The target is the archaeal transcription elongation factor Spt5.

Target sequence: MLFVYRVTAGQEKVVAEMLSRKIKKDKLAIFSIAVFEDLKGYMIAEALDEVAIRQAGMKIPYIKGVLAKTMAMPEIETLIESAKPAVLLITIGDIVELVSGPFKGEKAKVVRIDEGKEEVTVELTEVAVPIPVTVKANTIRVYQKVEDR

Starting minibinder: SLLDRIAERLGEDVYVEIIEEEPGYLKVDFIFDEKNRIEADIYGSYALVVVRGRAFKERLRRALIVLEEVSNQ

A model of the two together, with the target as the first chain:
Amino acid sequence: MLFVYRVTAGQEKVVAEMLSRKIKKDKLAIFSIAVFEDLKGYMIAEALDEVAIRQAGMKIPYIKGVLAKTMAMPEIETLIESAKPAVLLITIGDIVELVSGPFKGEKAKVVRIDEGKEEVTVELTEVAVPIPVTVKANTIRVYQKVEDR
Amino acid sequence: SLLDRIAERLGEDVYVEIIEEEPGYLKVDFIFDEKNRIEADIYGSYALVVVRGRAFKERLRRALIVLEEVSNQ
């Protein structure tokens, strides 16, 4: 059965190491732990049942709780995908809509991506001279993926 | 072997790097590219995996492949 721990964001690896030591020492019925670097505040565990999950998590610092129900793989996948920074969902060549700033409502084509700054450079599609505009990835919305054209 | 089965299910482009191997313990990285890998600490049928990287596809499914093969040995 798959369970999800809620943990303090940024402490996922520390918690995973403490859990691993406790699971091995006490021979708890936790079969695996998975931590995703970009999924802050959550850890995925495979266990025999909820009792094993709660026993393993007891007295472990930074654990805030366990989600009340087991999650199917598609639900966990949705959680992981929704946690991605917006910049990772954008591909060069995508048509995007600007949702804030002086060009709000305009369509633009993505021409450059800076993942480190979480910025994209776009060119407005409805102007005679393409002017590049660099914006934060969270101020645009994908209108049409490049592979859909 | 365990690592061969995992690598086959992960795909042909994965590079397997054994970091540490002792009786009852195997530490191995499954490397997809410079920024994306699955780091596994394997203790018999128990595994801890850390999925590193923000941009590689099917991260959950690939992590579960590793865990599934470890639990089935």
């Amino acid at each position: 059965m798959l369970f999800v721990y809620r943990v303090t964001a940024g402490q996922e690896k520390v918690v995973a190491e403490m859990l691993s030591r406790k699971i091995k020492k006490d021979k708890l019925a936790i079969f695996s732990i998975a931590v995703f670097e970009d999924l802050k505040g959550y850890m995925i565990a495979e266990a025999l049942d909820e009792v094993a999950i709660r026993q393993a998590g007891m007295k472990i610092p930074y654990i805030k709780g366990v989600l009340a129900k087991t999650m199917a793989m598609p639900e966990i996948e949705t959680l992981i995908e929704s946690a991605k920074p917006a910049v990772l969902l954008i591909t060069i060549g995508d048509i995007v809509e600007l949702v804030s700033g002086p060009f709000k409502g305009e369509k633009a084509k993505v021409v450059r991506i800076d993942e480190g700054k979480e910025e994209v450079t776009v060119e407005l599609t409805e102007v005679a001279v393409p002017i590049p505009v660099t914006v934060k990835a969270n101020t645009i919305r994908v209108y049409q993926k490049v592979e859909d054209r | 072997s365990l690592l061969d089965r995992i690598a086959e299910r992960l795909g042909e482009d994965v590079y397997v790097e054994i970091i540490e191997e002792e009786p009852g313990y195997l530490k191995v990285d499954f490397i997809f590219d410079e920024k994306n890998r699955i780091e596994a600490d394997i203790y018999g049928s128990y595994a801890l995996v850390v999925v590193r990287g923000r941009a590689f596809k099917e991260r959950l499914r690939r992590a579960l492949i590793v865990l599934e093969e470890v639990s089935n040995q």

However plausible they seem, all structures and binding effects described here were computed, not measured.

The first trial made Val50Tyr+Val51Asn in the binder's fourth strand. Val50 had only grazed target Val35, while Val51 formed backbone hydrogen bonds with target Val35 and Glu37 and leaned on Phe36. Predicted affinity fell far below that of the start, which remained the working design. The variant could not be placed reliably; perhaps losing two strand-favoring valines undermined the pairing with the target.

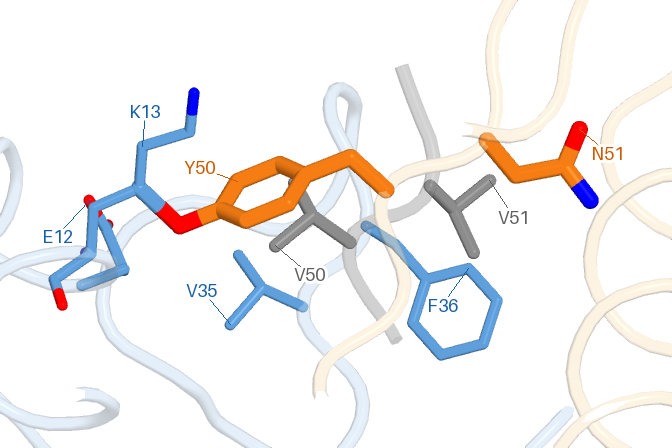
Val50Tyr+Val51Asn, with old side chains in gray, new ones in orange, and target Glu12, Lys13, Val35 and Phe36 in blue. In every panel, a dashed line is a polar contact in that particular model; only those that persist from model to model count as bonds in the text.

Arg52Phe+Ala55Thr replaced an arginine that formed a salt bridge with target Glu37, near the like-charged Lys13, and a loop alanine with no lasting contact. The modelled complex was much less stable. No dependable arrangement emerged, but losing the salt bridge may have outweighed any relief from repulsion.

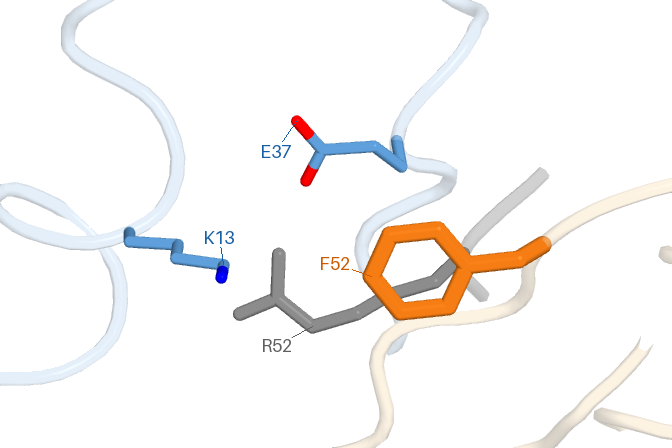
Arg52Phe beside target Lys13 and Glu37.

Ala47Asn+Val49Trp changed two strand residues whose backbones paired with the target, Ala47 with Phe31 and Ile33, and Val49 with Ile33 and Val35. This binder was predicted to underperform the working design by a wide margin. Its position was uncertain, so neither asparagine's polarity nor tryptophan's bulk could be singled out.

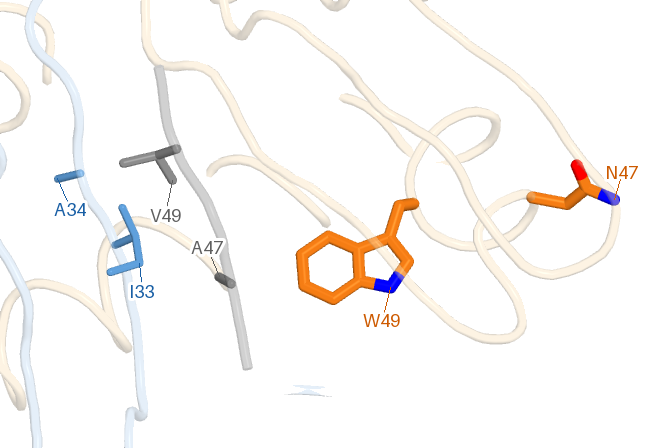
Ala47Asn+Val49Trp overlaid on the earlier design's pose, near target Ile33 and Ala34.

Tyr43Asp+Tyr46Asp exchanged two aromatic rings for short acids. Tyr43 had hydrogen-bonded to target Lys24, and Tyr46 to target Ser20 while nestling against Ile23, Phe31, Ser32 and Ile33. The result was a large loss in computed affinity, without a trustworthy pose. The mostly nonpolar patch around binder position 46 probably suited a carboxylate poorly.

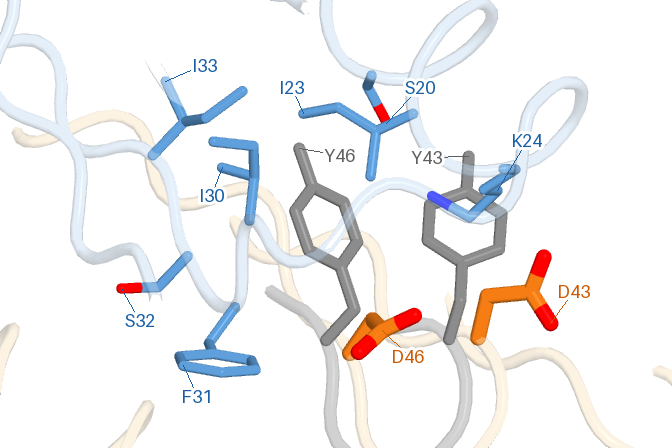
Tyr43Asp+Tyr46Asp among target Ser20, Ile23, Lys24 and Ile30 through Ile33.

Tyr46Lys+Arg54Leu offered that patch a positive charge and removed a loop arginine resting on target Asp38 and Pro85. The predicted interaction was greatly weakened. Again the binder found no clear position, consistent with a need for the tyrosine ring, although the loop swap may have contributed.

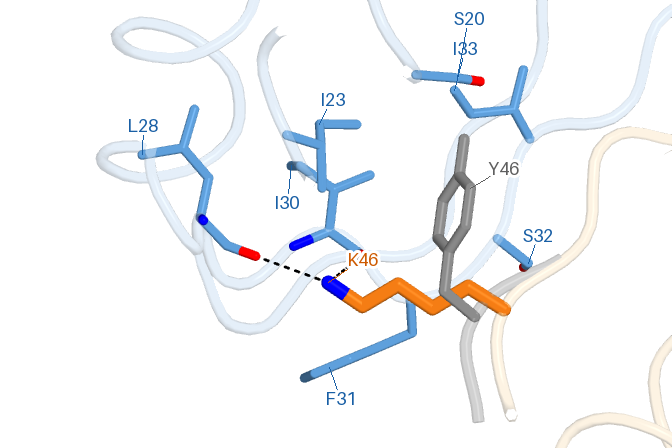
Tyr46Lys facing target Ser20, Ile23, Phe31 and Ile33.

Tyr46Ile+Val49Trp put a nonpolar residue in the same patch and enlarged the valine lying against target Ala34. This variant was expected to bind less tightly than the working design. The binder shifted, with Ile46 reaching only target Ile23, while Trp49 kept the backbone pairing and the Ala34 contact. Tryptophan could apparently be accommodated, whereas isoleucine seemed too small to stand in for tyrosine.

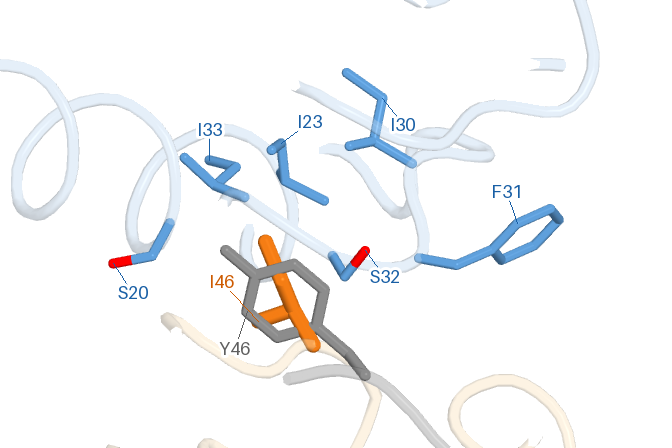
Tyr46Ile with target Ser20, Ile23 and Ile30 through Ile33.

Phe56Asp+Leu64Tyr altered a loop phenylalanine with no steady partner and a leucine in the binder's second helix that touched target Met73. Predicted affinity rose sharply, and this became the working design. Tyr64 spanned target Leu2 and Met73, Asp56 skimmed target Ile80 and Lys84, and binder Ala55 settled against target Phe36 and Asp38. Broader nonpolar coverage by the ring and a reseated loop could both have helped.

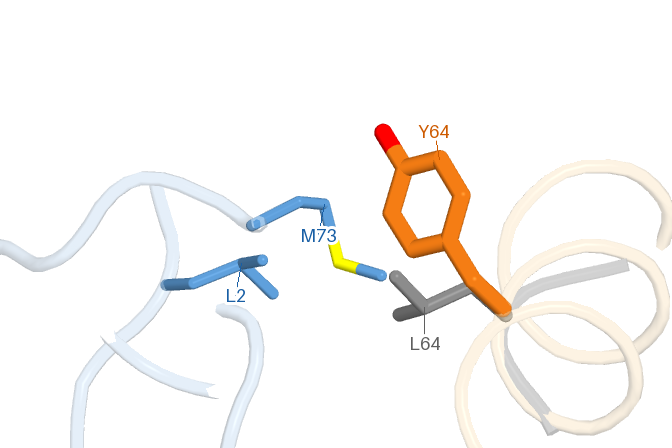
Leu64Tyr next to target Leu2 and Met73.

Val49Met+Leu67Gln changed the strand valine over target Ala34 and a helix leucine against target Ser32. The modelled complex was about equally stable, and neither swap was kept. Met49 reproduced valine's contacts, while Gln67 stayed on Ser32 and added a hydrogen bond to target Glu46. That bond may only have repaid the cost of stripping water from the polar groups.

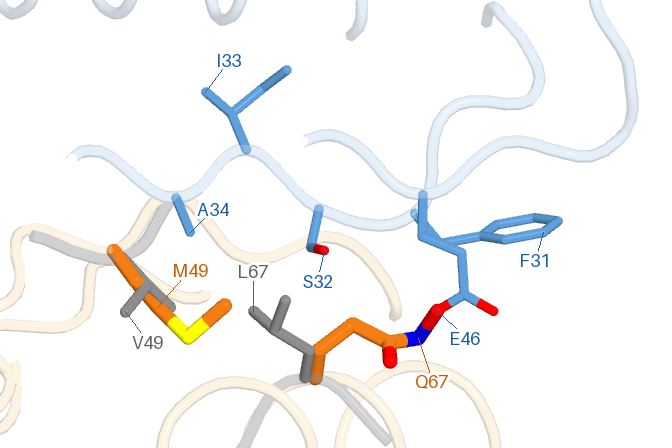
Val49Met+Leu67Gln near target Ser32, Ala34 and Glu46.

Ala47Arg+Leu67Thr replaced the alanine paired with target Phe31 and Ile33 and shortened the leucine on Ser32. In the predictions, this binder badly underperformed the working design. Arg47 formed a salt bridge with target Glu46, but its backbone pairing with Phe31 was lost, Thr67 hardly reached Ser32, and binder Gly53 lost its hydrogen bond to target Glu37. The new charge pair seemingly could not compensate for a poorer fit along the strand.

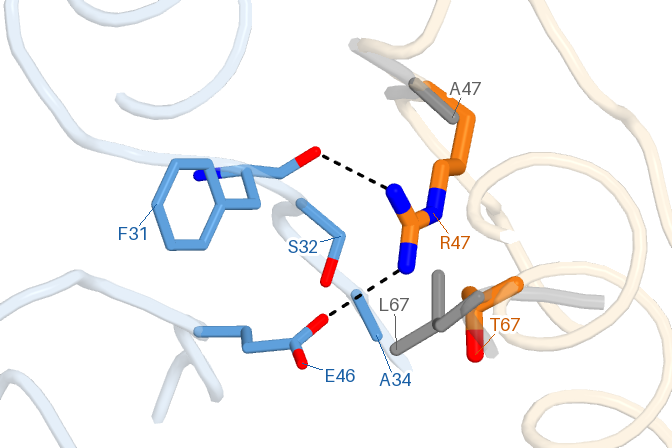
Ala47Arg+Leu67Thr with target Phe31, Ser32, Ala34 and Glu46.

Leu48Pro+Lys57Pro swapped a strand leucine touching target Ile33 and a helix lysine touching target Glu77. The calculation gave a steep loss in affinity and no credible placement. Proline lacks a backbone amide hydrogen and restricts the chain, so it may have distorted the strand, the helix or both.

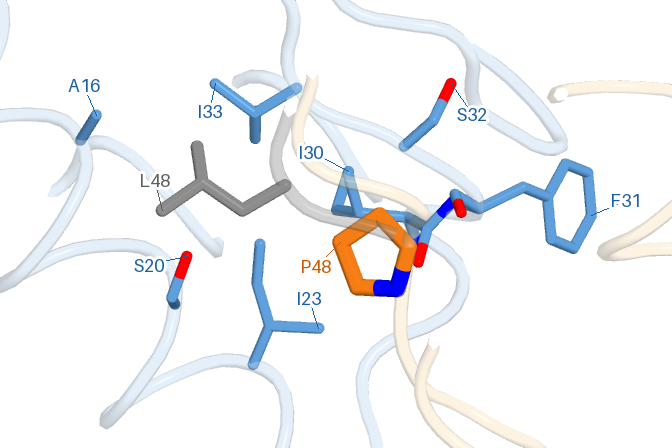
Leu48Pro superimposed on the earlier design's pose, near target Ala16, Ser20 and Ile33.

Tyr46Leu+Gly53Asn removed the tyrosine bonded to target Ser20 and the loop glycine whose backbone bonded to target Glu37. The modelled interaction was severely weakened, leaving no reliable contacts to inspect. Leucine offered neither ring nor hydroxyl, and the loop may also have needed glycine's flexibility.

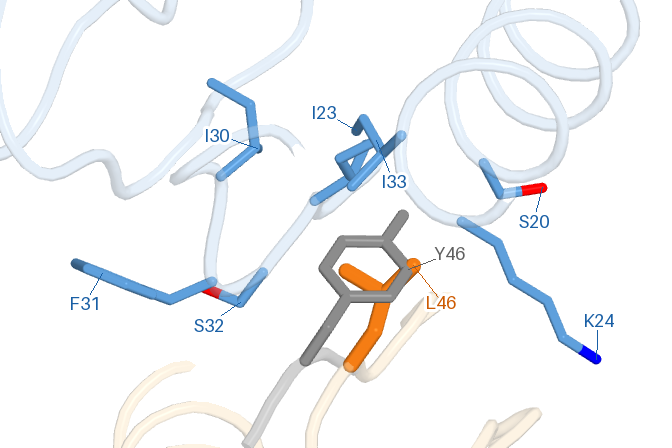
Tyr46Leu amid target Ser20, Ile23, Lys24, Phe31 and Ile33.

Val51Glu+Leu60Arg put charges at two positions bordering target Phe36, where Leu60 had also touched target Met73, Ile76, Glu77 and Ile80. The variant was predicted to bind less tightly than the working design. Glu51 preserved the backbone pairing, and Arg60 made salt bridges with target Glu77 and Glu81 but left Met73 and Ile76. Filling this nonpolar hollow was probably worth more than pairing charges at its rim.

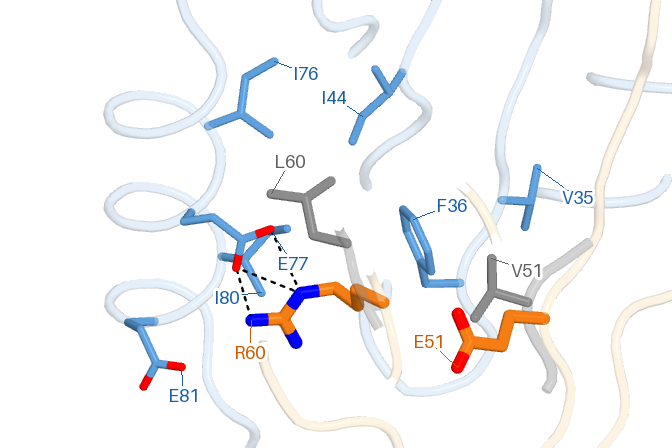
Val51Glu+Leu60Arg around target Phe36, Ile76, Glu77, Ile80 and Glu81.

Ala47Val+Ser71Arg modestly enlarged the alanine paired with target Phe31 and Ile33 and lengthened a helix serine that scarcely reached target Phe31 and Glu46. Computed affinity rose, and both swaps entered the working design. Val47 kept its backbone bonds and added contact with target Ser32, while Arg71 lay against Phe31 and formed a salt bridge with Glu46. From this position, arginine could apparently reach the acid without disturbing the strand.

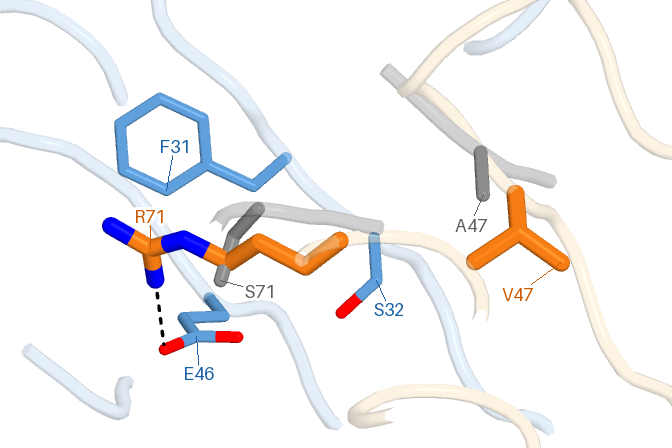
Ala47Val+Ser71Arg beside target Phe31, Ser32 and Glu46.

Asp56Leu+Arg71Gln replaced the loop aspartate, which only brushed target Ile80, and the arginine engaging target Phe31 and Glu46. The predicted complex was far less stable. Gln71 hydrogen-bonded to Glu46 but lacked the salt bridge and the Phe31 contact, and Leu56 made only glancing contact with target Lys84. This suggested that arginine's length and charge mattered, though a nonpolar residue at position 56 may also have been costly.

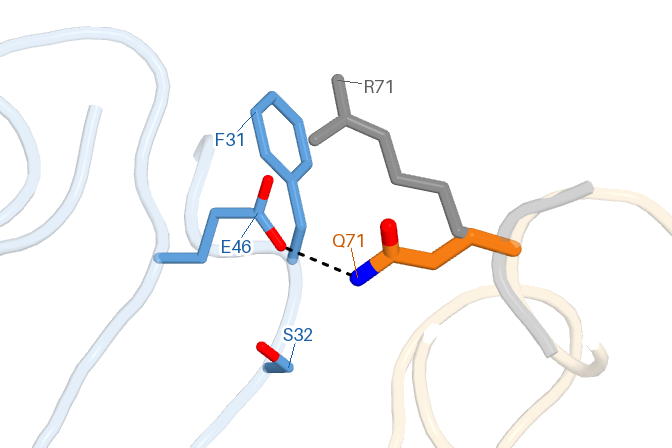
Arg71Gln with target Phe31, Ser32 and Glu46.

Arg54Trp+Leu60Lys changed a loop arginine, by then in only faint contact with target Asp38, and the leucine in the nonpolar hollow. This binder fell well short of the working design in the predictions. Trp54 found a new target surface including Pro85, Val87 and Leu88, while Lys60 paired with target Glu81 but lost Phe36, Met73 and Ile76. As with arginine at position 60, vacating the hollow was the likely cost.

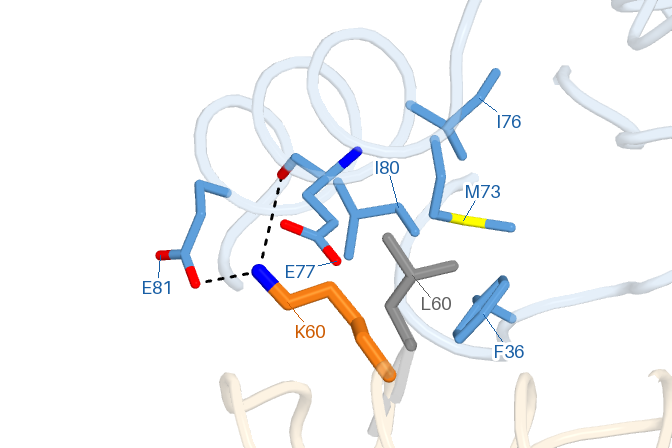
Leu60Lys among target Phe36, Met73, Ile76, Glu77, Ile80 and Glu81.

Ser45Met+Leu67Met exchanged a loop serine at the fringe of target Phe31 and the leucine against target Ser32. The outcome was a gain in predicted affinity, and both swaps were kept. Each methionine touched much what its predecessor had, and binder Ala63 lost contact with target Phe36, so the contacts did not explain the gain.

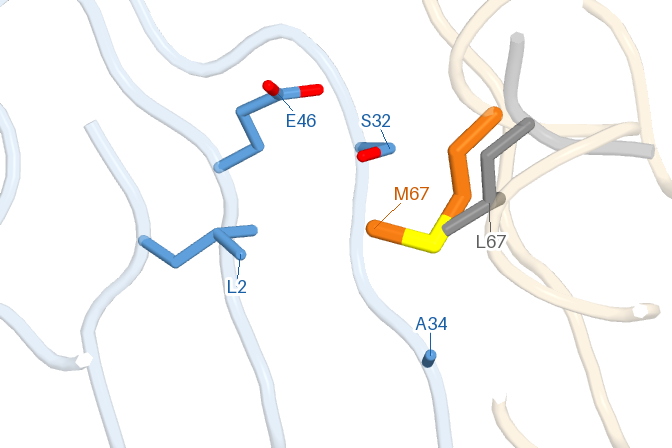
Leu67Met near target Leu2, Ser32, Ala34 and Glu46.

The best design overall carried Ser45Met+Ala47Val+Phe56Asp+Leu64Tyr+Leu67Met+Ser71Arg. Its interface was modelled with confidence, and it was predicted to bind far better than the start.

Final sequence: SLLDRIAERLGEDVYVEIIEEEPGYLKVDFIFDEKNRIEADIYGMYVLVVVRGRADKERLRRAYIVMEEVRNQ

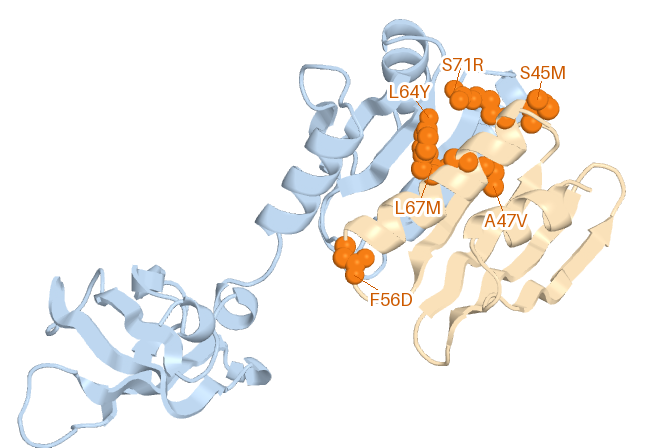
The whole final complex, with the target in pale blue, the binder in pale orange, and side chains that differ from the start as orange spheres.

Taken together, the predictions favored a binder strand paired with target Phe31 through Glu37, using the backbones of binder positions 47, 49 and 51. Valine suited all three, although position 49 also had room for methionine. Around that strand, the best designs kept binder Tyr46 against target Ser20 and Ile23, Tyr43 on target Lys24, Leu48 on target Ile33, and Arg52 and Gly53 at target Glu37.

On the binder's helix, they favored leucine at 60 in the hollow by target Phe36, tyrosine at 64 over target Leu2 and Met73, and arginine at 71 beside target Phe31 and Glu46. Binder Asp56, Met45 and Met67 accompanied gains without clear roles, and because swaps came in pairs, individual credit remained an inference. The predictions disfavored variants that replaced binder Tyr46, put a charge at 60, placed asparagine or arginine at 47, or introduced prolines into the strand and helix. New salt bridges accompanied a gain only where strand pairing and nonpolar packing survived.